Nanobody mutations against a DUF721 domain-containing protein

The starting design is a 112-residue nanobody (VHH) that sits against helices of a DUF721 domain-containing protein from Bacteroidota, using all three CDR loops and part of its framework. The structures are computed rather than measured, so read every effect on binding as a prediction.

Target sequence, possibly one domain of the protein: MRRKNTQRLAEVLDEVLKNQQLRGKLNETAAIRLWPEVVGKALAEHTDNLYFKHSVLHVHVKSAIIRNELMLIRPQLLKRLNEKIGSQAVKNIMLH

Starting design: EVQLVESGGGLVQAGGSLRLSCVASGIDIDEFAMAWYRQPPGNERDWVATIFEEDTIYADSVKGRFTVSRDNAKNTLYLQMNSLEPEDTATYYCWDINHEIWGQGTLVTVSS

The two are predicted to dock like this:
């Protein structure tokens, strides 16, 4: 009885941890997928090499003037992106 | 197709005011961020202000004197310039970040 309950608890904890890792990956994918909706499709074509690292969305922007403008509005971009994801998955946006 | 047309520039005395207009066609001015830039004679284009959603961000040199607003029904972006100084003399441009489109510019001359 006790050995069975201990095994059951370990199985539940494993499932919880696996679900948290899956949610993390889904949030990372959502952040990248939703970027064009945040900035618009035309601007999204000037941004590329999007990747997620340590809760930061990395975006490569070839145009210096566009990169500078996105830096100015970065707090609003972050807010809109997390609103569209439905969670605070993105802690910052880094523009390269 | 996409066009931005600035107007409202002119000659004004120091301490005066002007309101610039930027009429857009082919895009909606509330689609993404819009900006004002200016180019003083013989100098590089300088950033003035950016509007995105309900937030407006200003260069330190114009903060408190310039105000950006828009009229979505007229698809028009405005720059209200108060307490103008000779250093504000420049050709003013509106800029659509999303499509990288510049207007033709409108000249503002502030005499001392």
């Amino acid at each position: 009885m006790r050995r069975k309950n201990t095994q059951r608890l370990a199985e539940v904890l494993d499932e919880v941890l696996k679900n948290q890792q899956l949610r993390g990956k889904l949030n990372e994918t959502a952040a990248i997928r939703l970027w064009p909706e945040v900035v618009g499709k035309a601007l999204a074509e000037h941004t590329d090499n999007l990747y997620f690292k340590h809760s930061v969305l990395h975006v490569h922007v070839k145009s210096a003037i566009i990169r500078n403008e996105l830096m100015l509005i970065r707090p609003q971009l972050l807010k809109r992106l997390n609103e569209k994801i439905g969670s605070q998955a993105v802690k910052n946006i880094m523009l390269h | 197709e996409v066009q931005l047309v600035e107007s409202g520039g002119g000659l004004v005395q120091a301490g005066g005011s002007l309101r610039l207009s930027c009429v857009a066609s082919g895009i909606d001015i509330d689609e993404f961020a819009m900006a004002w830039y200016r180019q003083p004679p013989g100098n590089e284009r300088d950033w003035v202000a950016t509007i995105f959603e309900e937030d407006t961000i200003y260069a330190d040199s114009v903060k408190g004197r310039f105000t950006v607003s828009r009229d979505n029904a007229k698809n028009t972006l405005y720059l209200q310039m108060n307490s103008l100084e000779p250093e504000d003399t420049a050709t003013y441009y509106c800029w659509d970040i999303n499509h990288e489109i510049w207007g033709q510019g409108t000249l503002v001359t502030v005499s001392s």

Numbering is sequential along each chain and follows no antibody scheme. Residues belong to the binder unless marked as the target's.

F32 in CDR1 rests on target V39, L43, L70, I73 and L77. CDR2 runs along the target from E69 to R80, while CDR3 meets target A42, L43, H46, I65, I66 and E69. Framework Y37 and CDR2 T50 both hydrogen-bond to target E69. Each candidate is made from, and compared with, the best design so far, called the baseline.

1. Q: What does D55Y in CDR2 do? A: It brings a predicted gain and joins the baseline. Aspartate touches and hydrogen-bonds to target Q76. Tyrosine still touches that residue, but also reaches target I73 and bonds instead to the backbone of target L72. A larger, uncharged side chain may better suit this partly nonpolar surface.

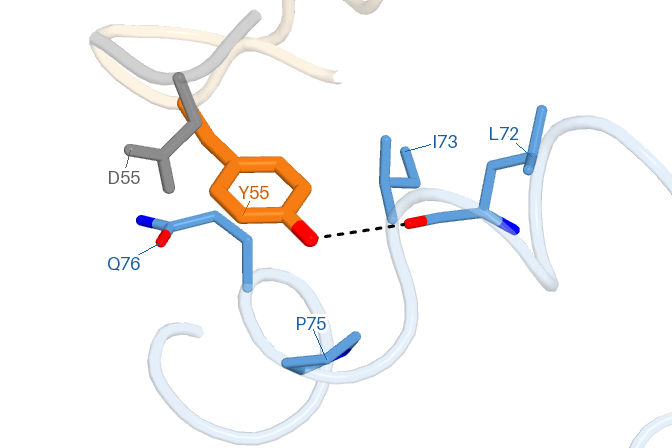
D55Y beside target L72, I73, P75 and Q76, with the old side chain gray, the new one orange and target residues blue. Only one of the repeated predictions is pictured each time, with dashes for its possible hydrogen bonds; the text counts only contacts that most of the models share.

2. Q: How does N98F in CDR3 fare? A: It ranks far worse and is dropped. Asparagine hydrogen-bonds to the backbone of target L43. The phenylalanine candidate cannot be placed reliably, so poor accommodation of the ring is only a possible explanation.

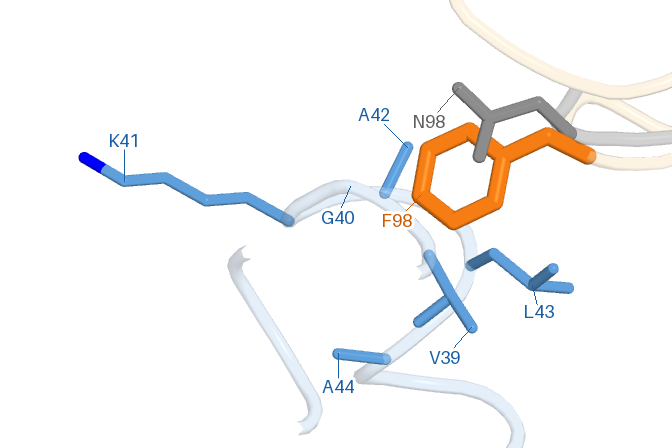
N98F laid onto the earlier design's pose, near target V39, A42 and L43.

3. Q: What follows from I57Y in CDR2? A: The ranking is about level, so I57 stays. The side chain's contact moves from target L72 to target I73. N98 and E100 gain hydrogen bonds, but Y55 loses packing against target I73 and E53 against target R80. These changes may cancel out.

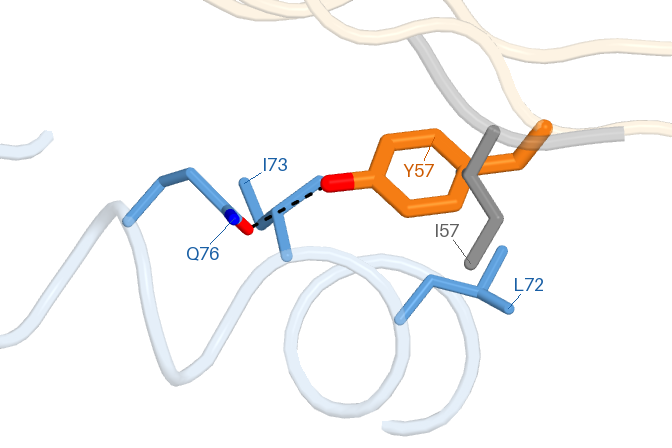
I57Y with target L72, I73 and Q76.

4. Q: What is the effect of E100V in CDR3? A: The calculation favors it, and it is carried forward. Valine keeps glutamate's contacts with target H46 and I66 and adds target A42 and L43, suggesting that this patch prefers a nonpolar side chain to a charge. Elsewhere, E31 and N98 gain backbone hydrogen bonds and A33 meets target I73, while F32 and F52 lose some packing.

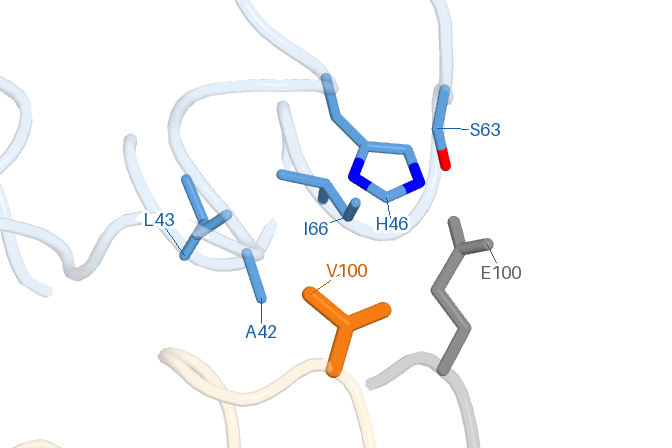
E100V among target A42, L43, H46 and I66.

5. Q: How does N98F fare with V100 present? A: It gives a predicted loss, so N98 stays. The bond between its backbone and that of target L43 survives, and the ring reaches target V39, I73 and L77. However, F32 loses target V39 and I73, and E31 loses its bond to target R80. The new ring seems to compete for a surface that F32 already covers.

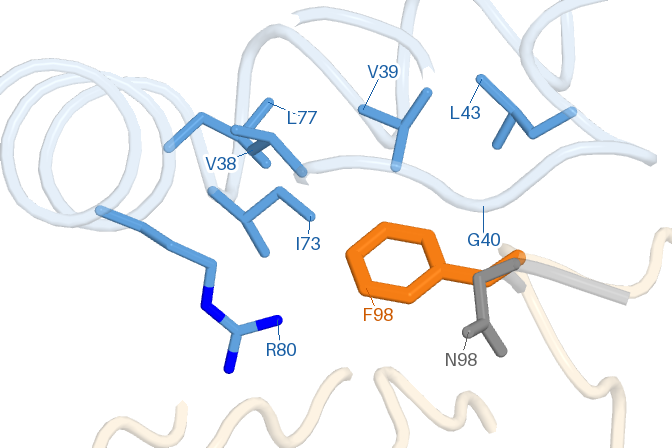
N98F with target V39, L43, I73 and L77.

6. Q: What happens with A35K in CDR1? A: It is strongly disfavored, and A35 remains. Alanine only grazes target E69, and the lysine candidate has no dependable modeled position. Despite the opposite charge nearby, there may be too little room for a long side chain.

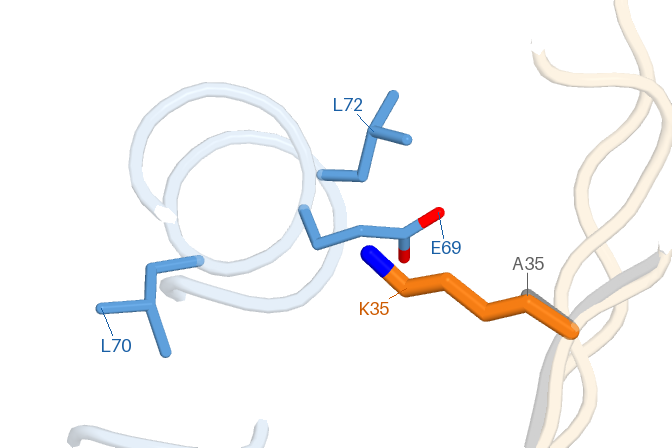
A35K laid onto the earlier design's pose, near target E69, L70 and L72.

7. Q: How does T50V in CDR2 compare? A: The predicted loss is large, and the baseline stands. Threonine hydrogen-bonds to target E69, whereas valine has a similar shape but no hydroxyl. No trustworthy complex emerges, but the close match in shape suggests that the hydroxyl matters.

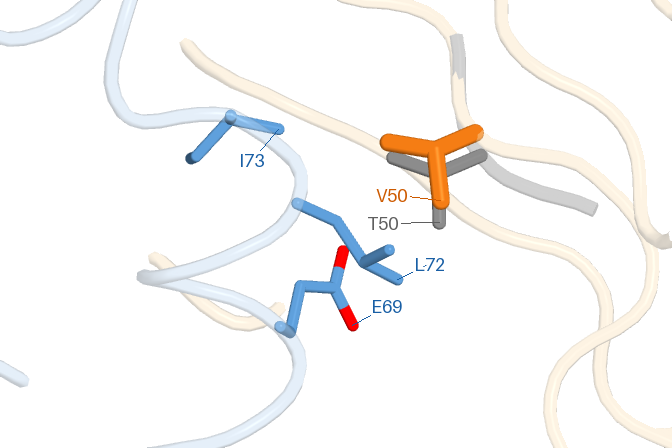
T50V beside target E69, L72 and I73.

8. Q: What does T50P do? A: It ranks far worse and is set aside, with its placement uncertain. Proline cannot supply threonine's hydrogen bond to target E69, and its ring may also distort the binder's backbone.

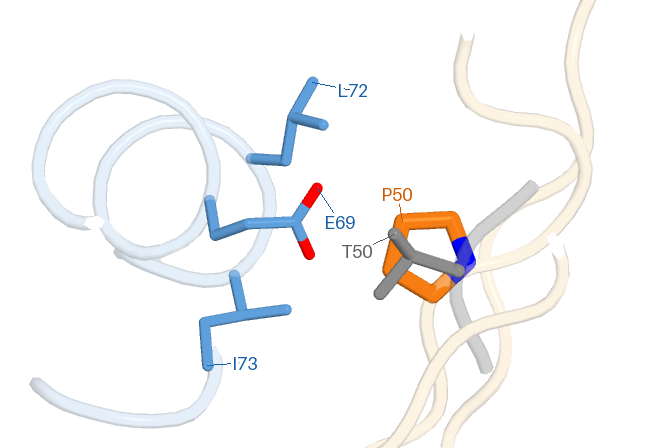
T50P beside target E69, L72 and I73.

9. Q: What comes of H99V in CDR3? A: The calculation disfavors it, so H99 stays. Either residue only brushes target A42. F32 and Y55 gain packing, while A33 loses target I73 and V100 loses target A42. These mixed shifts do not clearly explain the result.

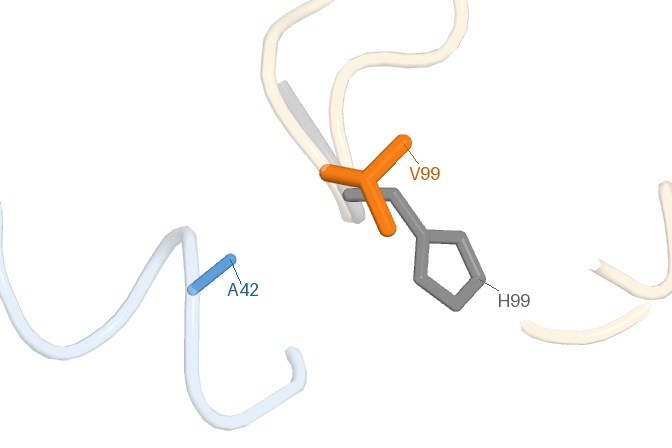
H99V next to target A42.

10. Q: How does I97L in CDR3 fare? A: It ranks better and enters the baseline. Isoleucine lies against target E69, and leucine touches target L43 as well. Y55 also regains its bond to the backbone of target L72. Moving the side chain's branch outward may improve the fit in this setting.

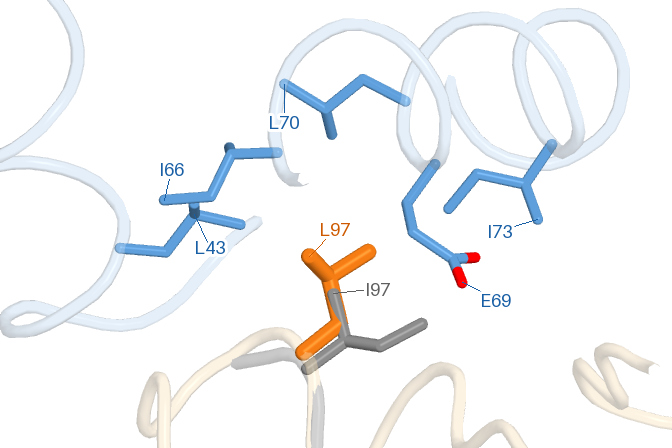
I97L among target L43, I66 and E69.

11. Q: What does I57Y do with V100 and L97 present? A: The result is a predicted gain, and Y57 is kept. Isoleucine now only skims target L72, whereas tyrosine packs against it and hydrogen-bonds to target Q76. E53 and L97 gain packing, although W95 loses some and Y55 loses its hydrogen bond. The same mutation is neutral in candidate 3, so its value appears to depend on the surrounding interface.

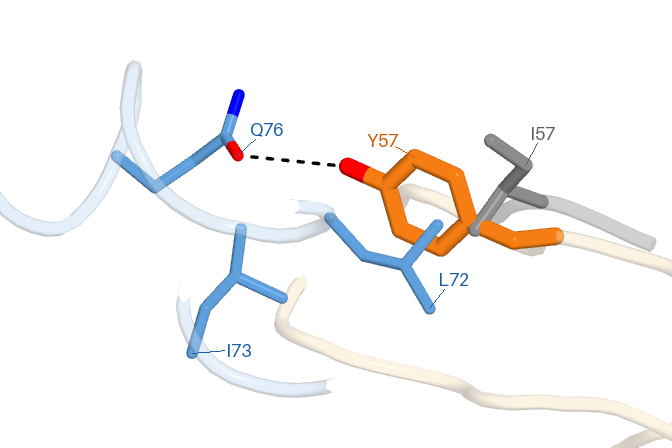
I57Y with target L72, I73 and Q76.

12. Q: What is the effect of F52E in CDR2? A: A large predicted loss leaves the baseline unchanged. Phenylalanine covers target I73, Q76 and R80, and the glutamate candidate yields no reliable arrangement. Any attraction to target R80 probably cannot replace the ring's packing.

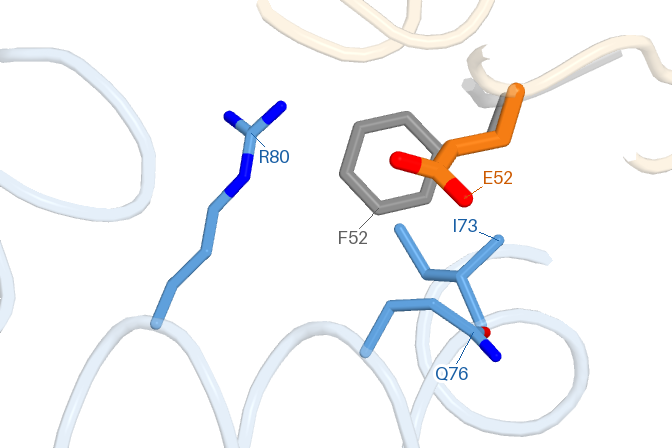
F52E laid onto the earlier design's pose, near target I73, Q76 and R80.

13. Q: What happens with L97E? A: The calculation strongly disfavors it, and L97 stays. Leucine contacts target L43, I66 and E69. The candidate's placement is uncertain, but a carboxylate here would plausibly be buried beside nonpolar groups and repelled by target E69.

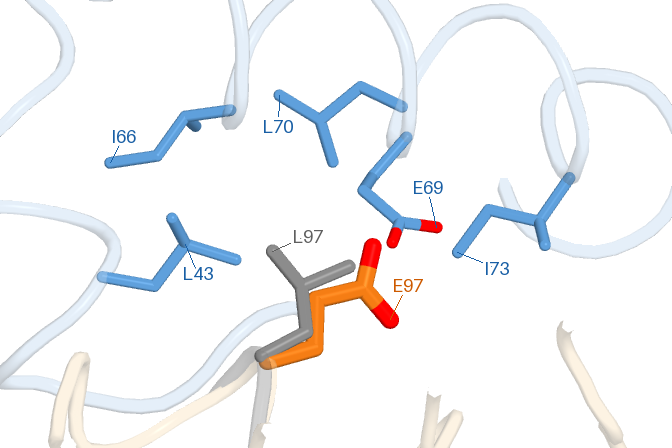
L97E laid onto the earlier design's pose, near target L43, I66 and E69.

14. Q: How does H99N compare? A: It is roughly tied with the baseline and is not adopted. Like histidine, asparagine hardly reaches target A42. N98 gains a hydrogen bond to the backbone of target V39, with no evident benefit.

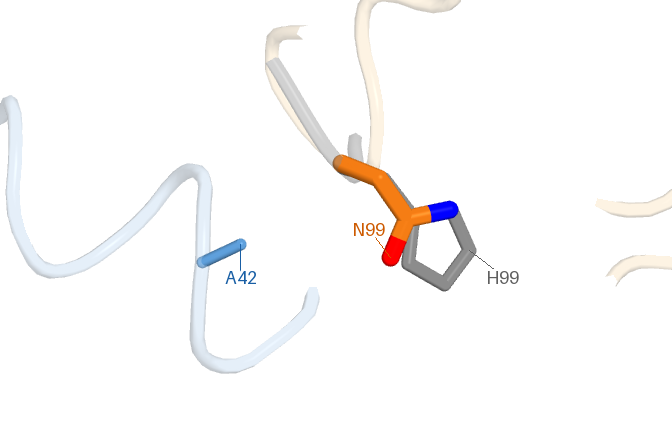
H99N next to target A42.

15. Q: What follows from F52W? A: This candidate ranks worse, so F52 remains. Tryptophan keeps the contacts with target I73, Q76 and R80 and adds target L77, but E53 loses its packing against target Q76. The bigger ring may disturb its neighbor even as it covers more surface.

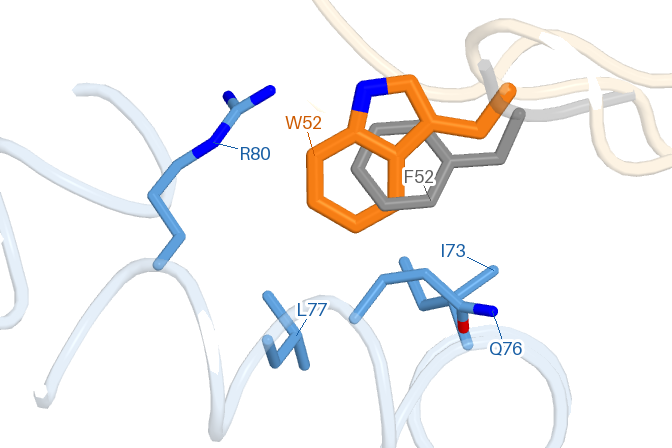
F52W with target I73, Q76, L77 and R80.

16. Q: What does the reversal L97I do? A: The prediction is essentially unchanged, and L97 is retained. Isoleucine keeps target E69 but loses target L43 and I66, while V100 picks up target A42. Leucine's earlier advantage does not show with Y57 present, so its extra contacts seem dispensable here.

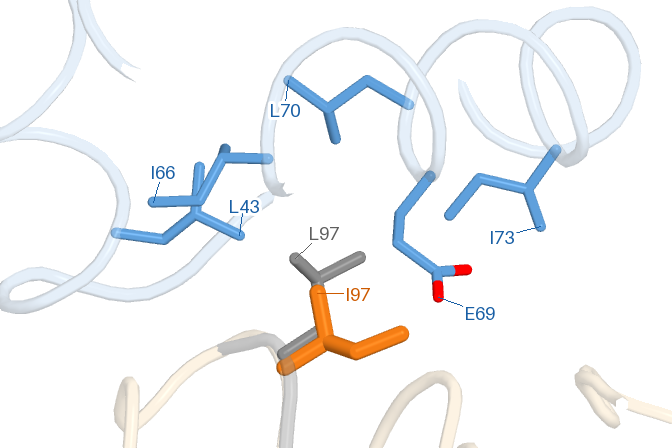
L97I among target L43, I66 and E69.

17. Q: How does H99R fare? A: It ranks about the same, leaving H99 in place. Arginine has the same marginal contact with target A42 as histidine. Its charge is probably tolerated because this position lies at the rim of the interface.

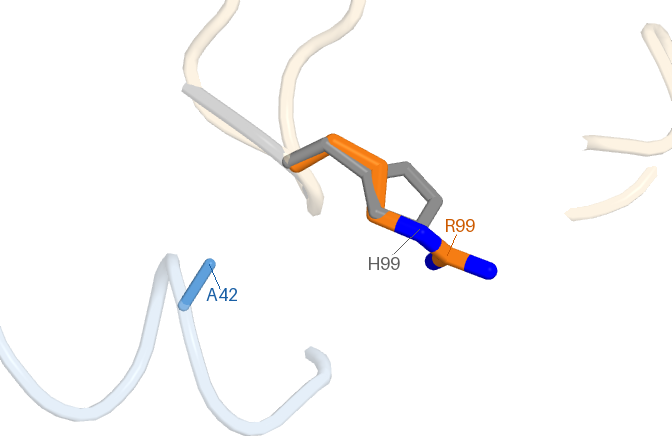
H99R next to target A42.

18. Q: What comes of V100L? A: The calculation has no clear preference, so V100 stays. Leucine adds target A42 to valine's contacts with target L43, H46 and I66. T50 and W95 gain packing, but L97 and W102 lose some, and N98 loses its backbone bond. The extra bulk appears to trade one set of contacts for another.

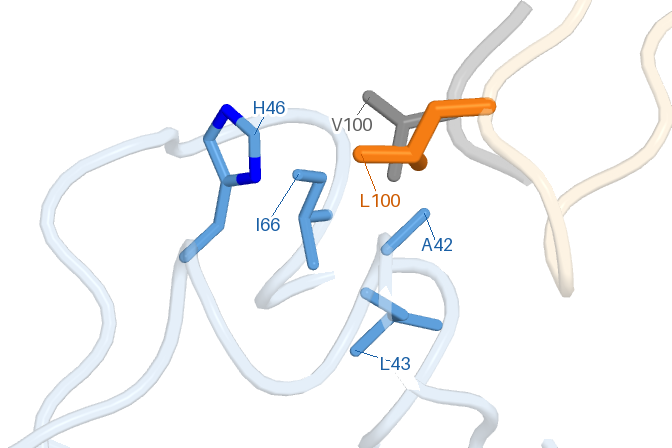
V100L among target A42, L43, H46 and I66.

19. Q: What is the effect of T50R? A: It produces a large predicted loss and is discarded. Arginine replaces threonine's hydrogen bond with a salt bridge to target E69 and packs against target E69 and L72. Meanwhile, Y57 loses target L72 and L97 loses target I66. Crowding may outweigh the charge pairing.

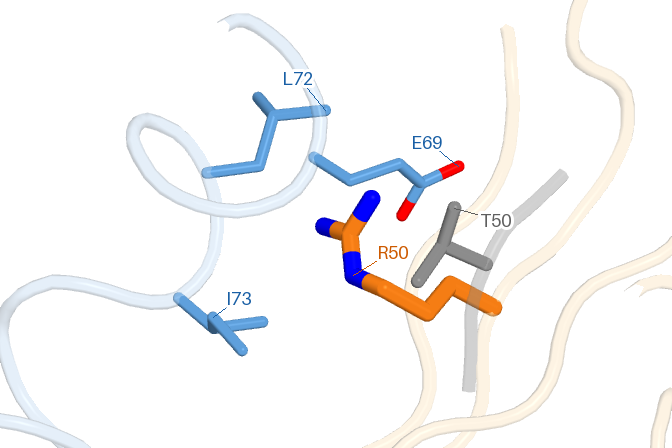
T50R beside target E69, L72 and I73.

The best design overall carries D55Y, I57Y, I97L and E100V. It ranks far better than the start, and its interface is predicted with confidence.

Final design: EVQLVESGGGLVQAGGSLRLSCVASGIDIDEFAMAWYRQPPGNERDWVATIFEEYTYYADSVKGRFTVSRDNAKNTLYLQMNSLEPEDTATYYCWDLNHVIWGQGTLVTVSS

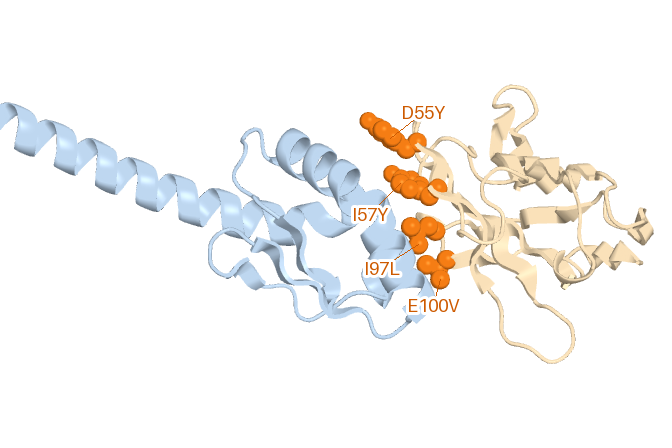
The whole final complex, with the target pale blue, the binder pale orange and the side chains that differ from the start as orange spheres.

Against this target, the predictions favor nonpolar packing around hydrogen bonds from Y37 and T50 to target E69. Position 50 appears to need both small size and a hydroxyl. In CDR2, phenylalanine is preferred at 52, over target I73, Q76 and R80, and tyrosines suit 55 and 57, near target L72 and Q76, although the benefit at 57 depends on context. In CDR3, aliphatic side chains suit the region around target L43 and I66: leucine or isoleucine at 97, and valine or leucine at 100. Packing by F32, W47, W95 and W102 and the salt bridge from E53 to target R80 also support the modeled interface, though no mutation tests them.

The predictions disfavor valine, proline or arginine at 50, lysine at 35, glutamate at 52 or 97, and the added bulk of tryptophan at 52 or phenylalanine at 98. Position 99 accepts histidine, asparagine or arginine, but ranks worse with valine. An added contact or a nearby opposite charge is not enough for a predicted gain, especially when neighboring residues lose their own packing.